Reading an antibody interface with TerB

A glutamate projects from a helix of TerB, a tellurite resistance protein from Gammaproteobacteria, and meets both chains of our starting antibody Fv. Every structure here is computed, and every change in binding is a model's estimate, with nothing measured.

Target: MFLNLLPKKERQYFLNLARYAMGLNGECKSEELEIYHSFVHECDLHGYQAKTGNKPVAESIDALAAGEIGQRKAVMIELCGILLADSAICANERAFIDRLTEAFGLEAFEVRRIERWVAAMNDLVAEGYRMVEA

Starting antibody: VH: QVQLQQPGAELVKPGTSMKLSCKASGYTFTSFLMHWVKQRPGQGLEWIGMIDTYDGETKYNENFKSKATLTVDKSSSTAYMQFSSLTSEDSAVYYCVRIQFLSRYGRIPTAYWGQGTTLTVSS VL: DIVLTQSPASLAVSLGQRATISCRASESLEGYYGNSLHWYQQKPGQPPKLLIFRASNLQSGIPVRFSGSGSRTDFTLTINPVEADDVATYYCHQSKNDPRTFGSGTKLEIK

Predicted starting complex, target first:
Amino acid sequence: MFLNLLPKKERQYFLNLARYAMGLNGECKSEELEIYHSFVHECDLHGYQAKTGNKPVAESIDALAAGEIGQRKAVMIELCGILLADSAICANERAFIDRLTEAFGLEAFEVRRIERWVAAMNDLVAEGYRMVEA
Amino acid sequence: QVQLQQPGAELVKPGTSMKLSCKASGYTFTSFLMHWVKQRPGQGLEWIGMIDTYDGETKYNENFKSKATLTVDKSSSTAYMQFSSLTSEDSAVYYCVRIQFLSRYGRIPTAYWGQGTTLTVSS
Amino acid sequence: DIVLTQSPASLAVSLGQRATISCRASESLEGYYGNSLHWYQQKPGQPPKLLIFRASNLQSGIPVRFSGSGSRTDFTLTINPVEADDVATYYCHQSKNDPRTFGSGTKLEIK
Repeated sequence: MFLNLLPKKERQYFLNLARYAMGLNGECKSEELEIYHSFVHECDLHGYQAKTGNKPVAESIDALAAGEIGQRKAVMIELCGILLADSAICANERAFIDRLTEAFGLEAFEVRRIERWVAAMNDLVAEGYRMVEA
Repeated sequence: QVQLQQPGAELVKPGTSMKLSCKASGYTFTSFLMHWVKQRPGQGLEWIGMIDTYDGETKYNENFKSKATLTVDKSSSTAYMQFSSLTSEDSAVYYCVRIQFLSRYGRIPTAYWGQGTTLTVSS
Repeated sequence: DIVLTQSPASLAVSLGQRATISCRASESLEGYYGNSLHWYQQKPGQPPKLLIFRASNLQSGIPVRFSGSGSRTDFTLTINPVEADDVATYYCHQSKNDPRTFGSGTKLEIK
């Protein structure tokens, strides 16, 4: 949705975090890998292999934290979309959101607003697809 | 243009191993997962597993974990399923399938099925 | 594993009438991108053909007389009106959790 607002280098950092986030509840499911490959396509980074070790993840957070506020919020929105997929956030996912909130210099109330917006948007988008695909 | 080419039939003896191929064309092979599905005659469909053609990671249905090994050869855009020690219970049609169920920017939901390989294991 | 229970196992319908096939999942299939429940049609000697993805979305090239509905655990495939070309076996399929699973199938015949 907002990935085209990122420069190409920042899209690589985003993909690292997206792939990492998909593994926070344990082994990444096949449906989540399907979603990851859709992100790679949207980023126009065909063939890019996400780096999800502790060091690449930390580097990716730092690099995205240096971006403009609109870019940092766009990254947070997209990652919350992944993390809220099952409508509940587990302890590992909550810790990851908190880490990003601090690193990105976002206020807690801003991030809670993003979380609520993403949850509501998931519902609206799902209904929208039902309305136009019939 | 998307095609998944599989051999039509294979006849093998029990206790042997063999490797079924699925050659992909008409798309970027490493951009999509490859799935394998078993169907015995007159029966339903069983998901065997999938391979991430991008990094070679696999997920297996527990029922097939000791039976099948999934691999890819990126240079030839070919996915493989290798059987260990075939029995008559392995006689079935085996499909490779390229699946995308997500409607997202630049990607359209599709499922492309190979024509299937009919494997007959007979003593 | 998520069990998909299809009913009926077979169905005979007159041409021009409505056919309704049910699929019930043992766990919710609801997720971020909607419900991960899909419908396939299979004719003898052919691979399955995707009809409906994510419960209610019609695949490109599939006639509008096919429709899907439902959410969470209860899903329905509707064919209205039934045509001669619709004689096939229909499977529901879930992609929510690994292993991905299929229903046992519903054989549609014309009476």

HC and LC mark the antibody's heavy and light chains, and unprefixed residues belong to TerB. Numbering runs sequentially along each chain. Each round modifies the working design, the best so far, and is compared with it.

Problem 1. Take HC I99L/L102F with LC Y32I. HC I99 grazes E34, HC L102 touches I35 and bonds to E34 through its backbone, and LC Y32 rests on G81 and N122. Would you expect these substitutions to help engage the target?

Solution. No, predicted engagement seems unaffected. HC L99 still grazes E34, HC F102 leans on it, and LC I32 meets A85, apparently an even trade. We keep the starting design.

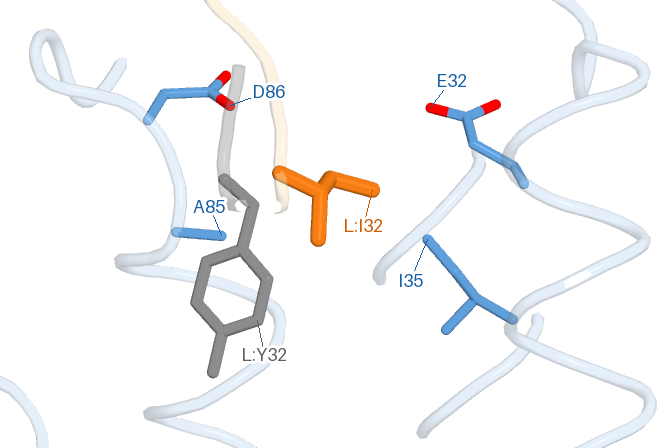
LC Y32I near I35, A85 and D86, with poses overlaid, the old side chain gray, the new orange and the target blue. Dashes in these pictures mark polar contacts in a single prediction; the text counts only contacts that most of the models share.

Problem 2. LC G31 has no steady partner, while LC S36 hydrogen-bonds to E31. Tighter or looser binding after LC G31Y/S36N?

Solution. Looser, the model predicts. The tyrosine reaches E31, E32, A85 and D86, but the asparagine only brushes E31, and HC F101 releases E34. The lost hydrogen bonds may outweigh the added packing.

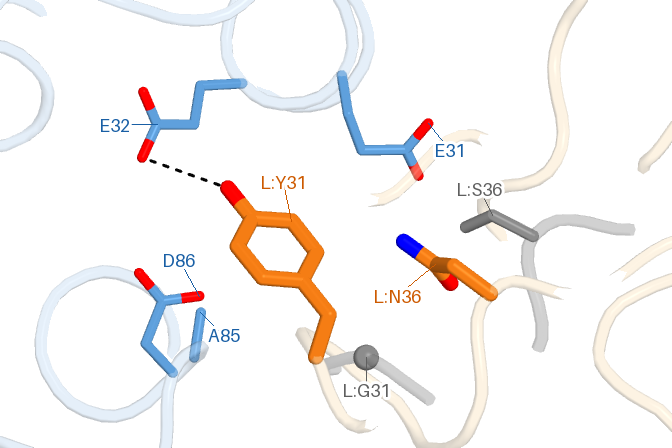
LC G31Y/S36N beside E31, E32, A85 and D86.

Problem 3. Consider HC S31D/I99L/S103Y. HC S31 hydrogen-bonds to H46, HC I99 grazes E34, and HC S103 hardly reaches Y129. What verdict describes the binding consequence?

Solution. Improvement, as predicted, so this becomes the working design. The aspartate keeps the H46 bond, the leucine changes little, and the tyrosine lies across V125, A126 and Y129. Covering that hydrophobic patch plausibly helps, although no substitution is tested alone.

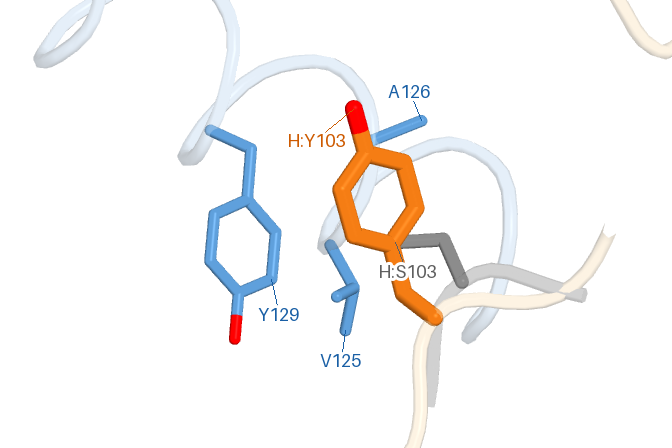
HC S103Y, overlaid, with V125, A126 and Y129.

Problem 4. Suppose we try HC Y103T/R107K with LC Y33I. HC Y103 covers that patch, HC R107 bonds to the H37 backbone and touches S38 and H41, and LC Y33 meets I35 and N122. Worth it?

Solution. Probably not; binding is predicted to fall. Threonine and isoleucine find no steady partners, and lysine merely skims H41. These smaller side chains seem to fall short of the surface.

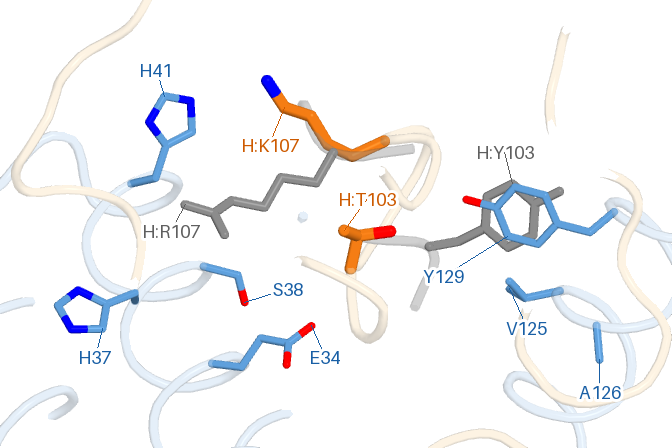
HC Y103T/R107K with H37, H41, V125 and Y129.

Problem 5. HC D52 hydrogen-bonds to H37, and HC K59 bonds to the C28 backbone while lying along K29, S30 and L33. In the model, does HC D52L/K59R tighten or loosen the complex?

Solution. Neither; the modelled complex is about as tight, and the working design stands. Leucine contacts L33 and H37. Arginine keeps the C28 bond and pairs with E27, but approaches the positive R19. Gains and costs may cancel.

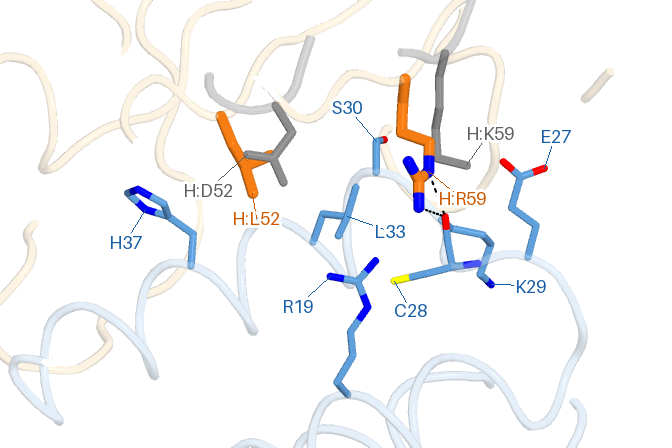
HC D52L/K59R among R19, E27, C28, L33 and H37.

Problem 6. HC R104 touches F39 and forms salt bridges with E42 and E78, while LC S36 bonds to E31. Is complex formation favoured or disfavoured by HC R104W with LC S36I?

Solution. Disfavoured, in the prediction. Tryptophan nestles among I35, F39, G81, V118 and M121, but the salt bridges and the E31 bond disappear. Hydrophobic contact probably cannot repay depriving these carboxylates of partners.

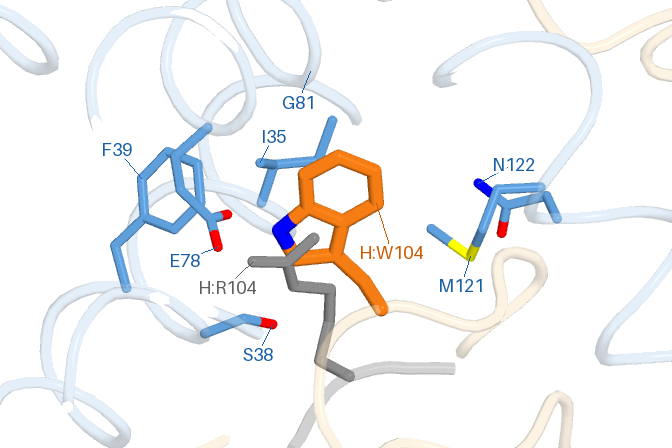
HC R104W with I35, F39, E78 and M121.

Problem 7. HC Y54 rests on G47 and bonds to its backbone, and HC L102 touches I35. Would you expect HC Y54P/L102F to help engagement?

Solution. Yes, it is predicted to help, and both substitutions join the working design. Proline meets H37 and G47, its backbone bonding to Q49, while phenylalanine spans E34, I35 and S38. Proline may suit this loop's shape, but the credit cannot be divided.

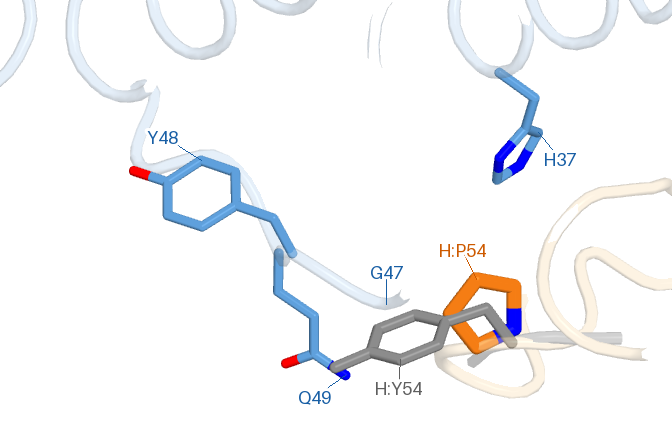
HC Y54P beside H37, G47, Y48 and Q49.

Problem 8. LC Y32 lies on G81 and A85, with a backbone bond to the latter. LC S36 and LC S95 both hydrogen-bond to E31. Tighter or looser after LC Y32W/S36I/S95M?

Solution. Much looser, by prediction. The pose shifts, tryptophan meets A85 and N122, isoleucine loses contact, and methionine only grazes E34. Stripping the hydroxyl partners from E31 is a likely cost.

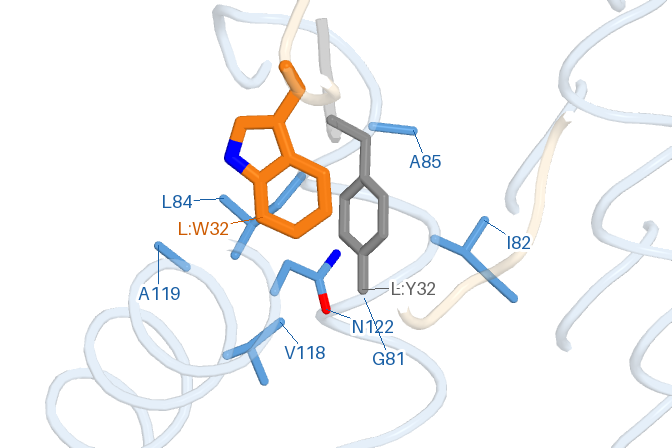
LC Y32W near G81, A85 and N122.

Problem 9. Now take HC K59R with LC N97D. The lysine bonds to the C28 backbone and touches K29 and S30, and the asparagine hydrogen-bonds to K29. The binding consequence?

Solution. None, as computed, so neither is kept. Salt bridges form to E27 and K29, but the arginine again nears R19. That repulsion, or competition from water, may offset them.

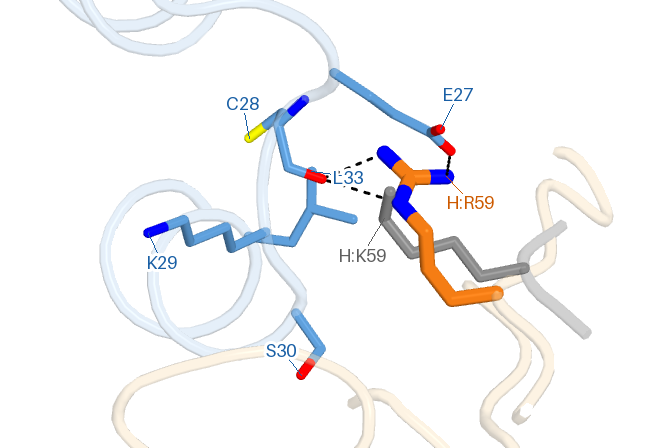
HC K59R with E27, C28, K29 and S30.

Problem 10. HC G106 skims H41, and LC N97 bonds to K29. Is HC G106Q with LC N97S worth making?

Solution. Not for binding; no change is expected. Neither new side chain holds a steady contact, which suggests that the K29 bond is dispensable.

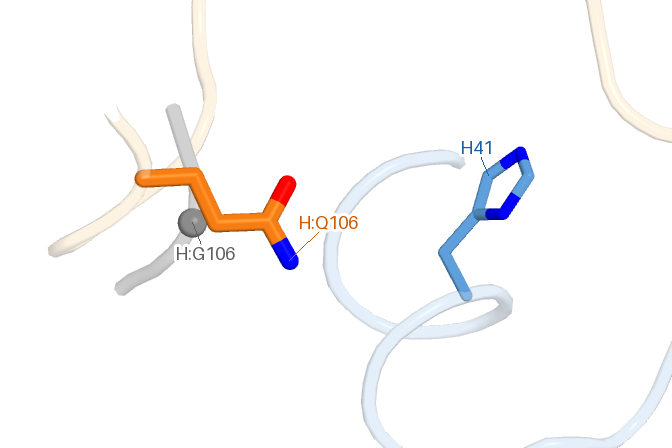
HC G106Q near H41.

Problem 11. HC F102 spans E34, I35 and S38, HC Y103 touches Y129, and LC D98 hydrogen-bonds to the side chain and backbone of S30. In the model, does HC F102Y/Y103S with LC D98F tighten or loosen the complex?

Solution. It loosens the modelled complex greatly. In a shifted pose, HC Y102 contacts E31, E34 and I35, and the HC S103 backbone bonds to Y129. LC F98 rests on S30 and L33, but its ring cannot replace the aspartate's hydrogen bonds, which may explain part of the fall.

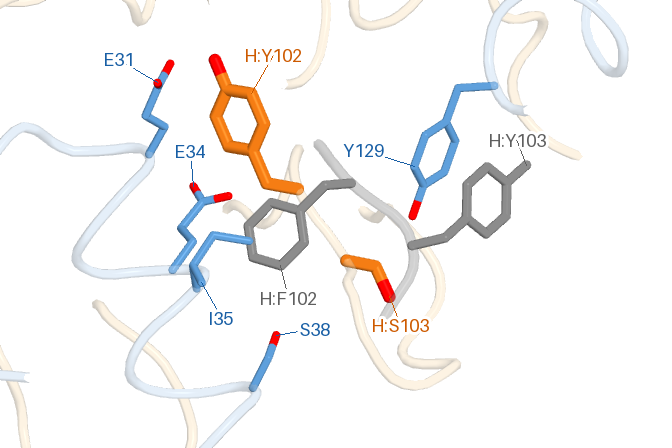
HC F102Y/Y103S, overlaid, with E31, E34, I35 and Y129.

Problem 12. HC Y105 leans on E42, while HC R107 bonds to the H37 backbone and lies along S38 and H41. Is complex formation favoured or disfavoured by HC Y105F/R107I?

Solution. Neither; predicted formation is unaffected, and we keep the working design. Phenylalanine still meets E42, and isoleucine S38 and H41. Preserving the packing seems sufficient here.

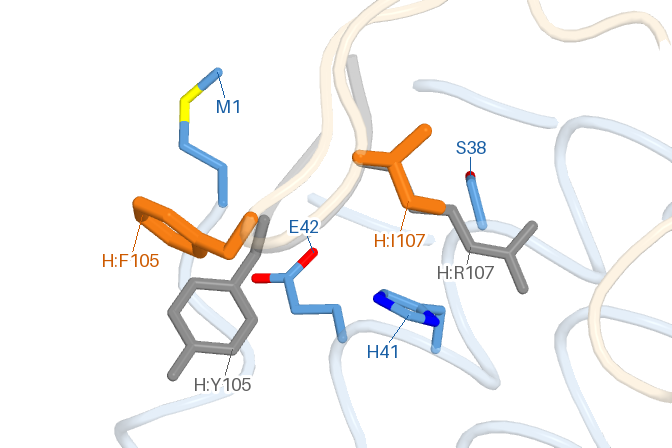
HC Y105F/R107I, overlaid, with M1, S38, H41 and E42.

Problem 13. HC E57 forms a salt bridge with R19, and HC Y103 touches Y129. Would you expect HC E57S/Y103S to help engagement?

Solution. No, engagement seems unaffected in the model, and neither is adopted. Both serines lack steady contacts. New hydrogen bonds elsewhere, to G47 and E34, may compensate, so the tyrosine appears expendable in this setting.

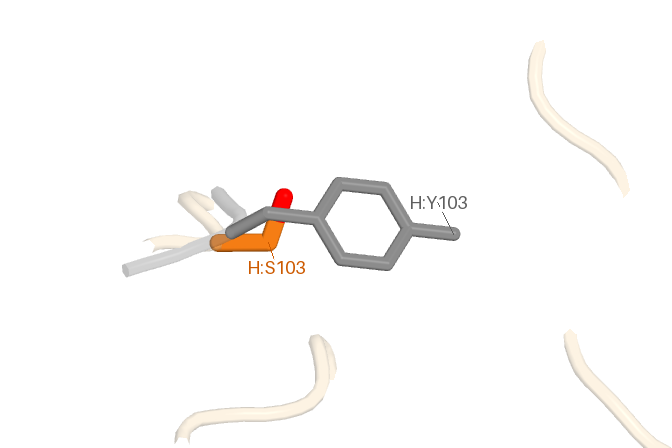
HC Y103S, overlaid, with no target residue near enough to draw.

Problem 14. HC L33 sits against S30, L33, E34 and H37, and LC Y32 against G81 and A85. Is HC L33F with LC Y32A worth it?

Solution. Probably not; weaker binding is predicted. Phenylalanine loses S30, while alanine loses G81 but gains a backbone bond to N122. Bonds to H46, Q49 and E42 also vanish, perhaps because the larger ring unsettles the heavy chain's fit.

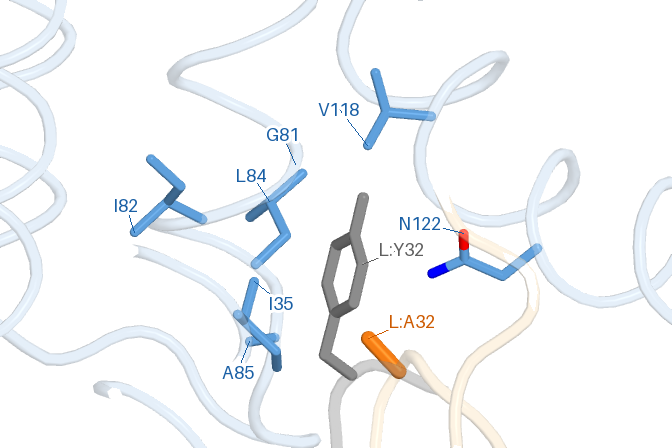
LC Y32A near G81, A85 and N122.

Problem 15. LC Y32 contacts G81 and A85, and LC S36 hydrogen-bonds to E31. In the model, does LC Y32I/S36R tighten or loosen the complex?

Solution. It tightens the modelled complex, and we carry both forward. The pose shifts, isoleucine meets A85 and N122, and arginine forms salt bridges with E31 and D86. Asparagine and isoleucine at LC 36 failed to hold E31, so charge pairing is a plausible contributor.

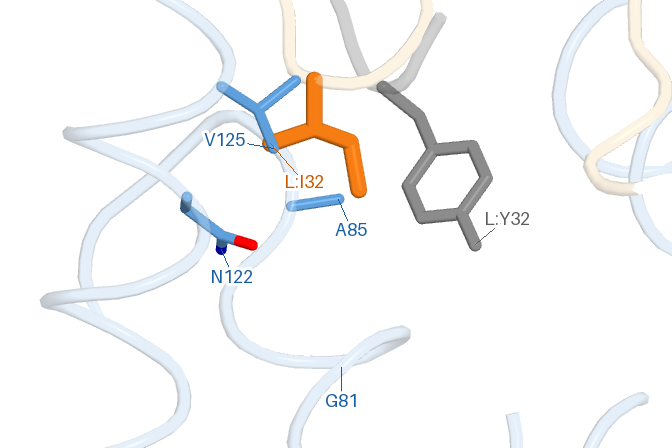
LC Y32I, overlaid, with G81, A85, N122 and V125.

Problem 16. HC E57 pairs with R19, while LC G31 scarcely reaches D86 and Y129. Is complex formation favoured or disfavoured by HC E57T with LC G31K?

Solution. Favoured, the model predicts, and both enter the working design. Threonine hydrogen-bonds to R19, and lysine bridges E31 and D86, taking over the latter from LC R36. More positive charge probably suits this acidic patch, though the threonine may also contribute.

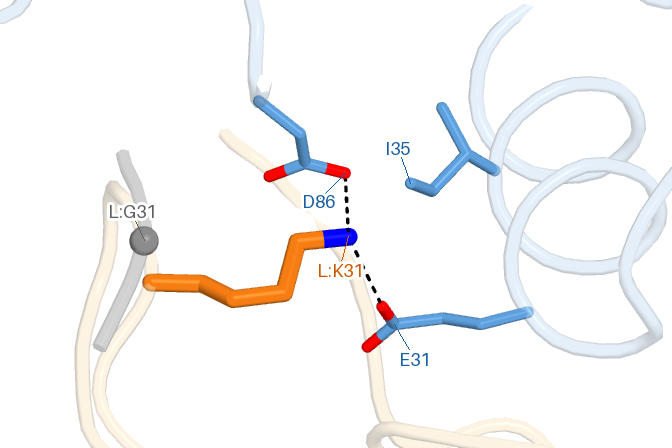
LC G31K with E31, I35 and D86.

Problem 17. HC D31 now hydrogen-bonds to H37, H41, H46 and G47, partly through its backbone. HC Y103 now rests on S38 and bonds to H41. Tighter or looser after HC D31S/Y103S?

Solution. Far looser, according to the model. HC S31 only brushes H37, H46 and G47, and HC S103 has no steady contact. Round 13 tolerates HC Y103S, which points toward the aspartate, but the tyrosine has since changed partners and either loss could matter.

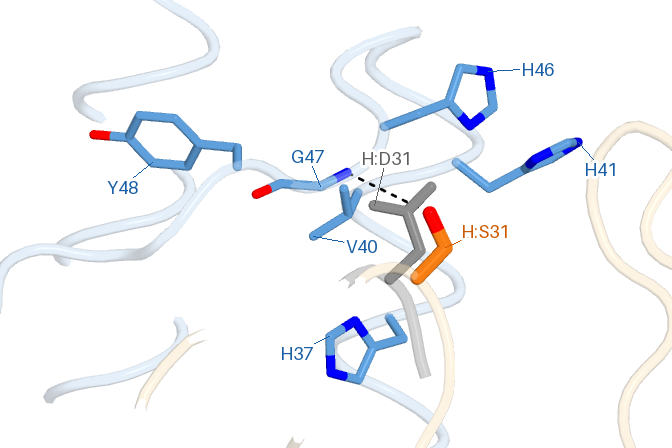
HC D31S among H37, H41, H46 and G47.

The best design is that of round 16, predicted to bind far better than the start, with a confidently modelled interface. It carries HC S31D/Y54P/E57T/I99L/L102F/S103Y and LC G31K/Y32I/S36R.

Final antibody: VH: QVQLQQPGAELVKPGTSMKLSCKASGYTFTDFLMHWVKQRPGQGLEWIGMIDTPDGTTKYNENFKSKATLTVDKSSSTAYMQFSSLTSEDSAVYYCVRLQFFYRYGRIPTAYWGQGTTLTVSS VL: DIVLTQSPASLAVSLGQRATISCRASESLEKIYGNRLHWYQQKPGQPPKLLIFRASNLQSGIPVRFSGSGSRTDFTLTINPVEADDVATYYCHQSKNDPRTFGSGTKLEIK

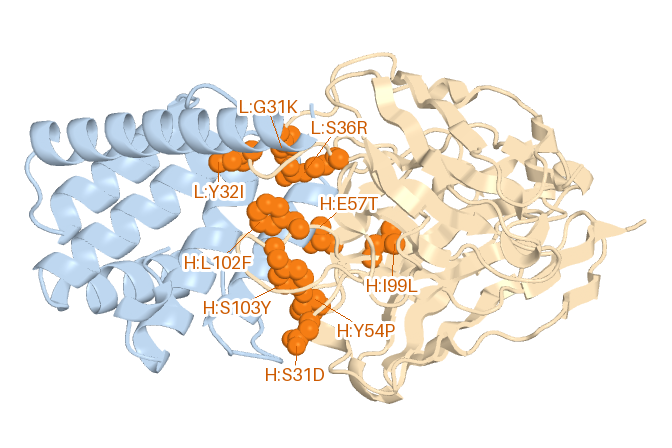
The whole final complex, with TerB pale blue, the antibody pale orange and the changed side chains as orange spheres.

What, then, does TerB want? The predictions favour partners for its acidic residues: lysine at LC 31 and arginine at LC 36 for the E31 and D86 patch, and HC R104 for E42 and E78. E34 is held by LC R100 and the backbone of the third heavy-chain loop, and S30 by LC D98.

Around these polar anchors they favour close packing, with leucine at HC 33, proline at HC 54, isoleucine at LC 32, and aromatic rings at HC 102 and HC 103 along I35, S38 and H41. Aspartate at HC 31 suits the histidine cluster. Because the substitutions come in groups, these individual preferences remain inferences.

The predictions discourage replacing the partners of E31, E78 or S30 with hydrophobic side chains, or shrinking HC 31 and HC 103 together. Extra salt bridges at E27 and K29 bring no predicted gain, so where a charge sits seems to matter as much as whether it finds a partner.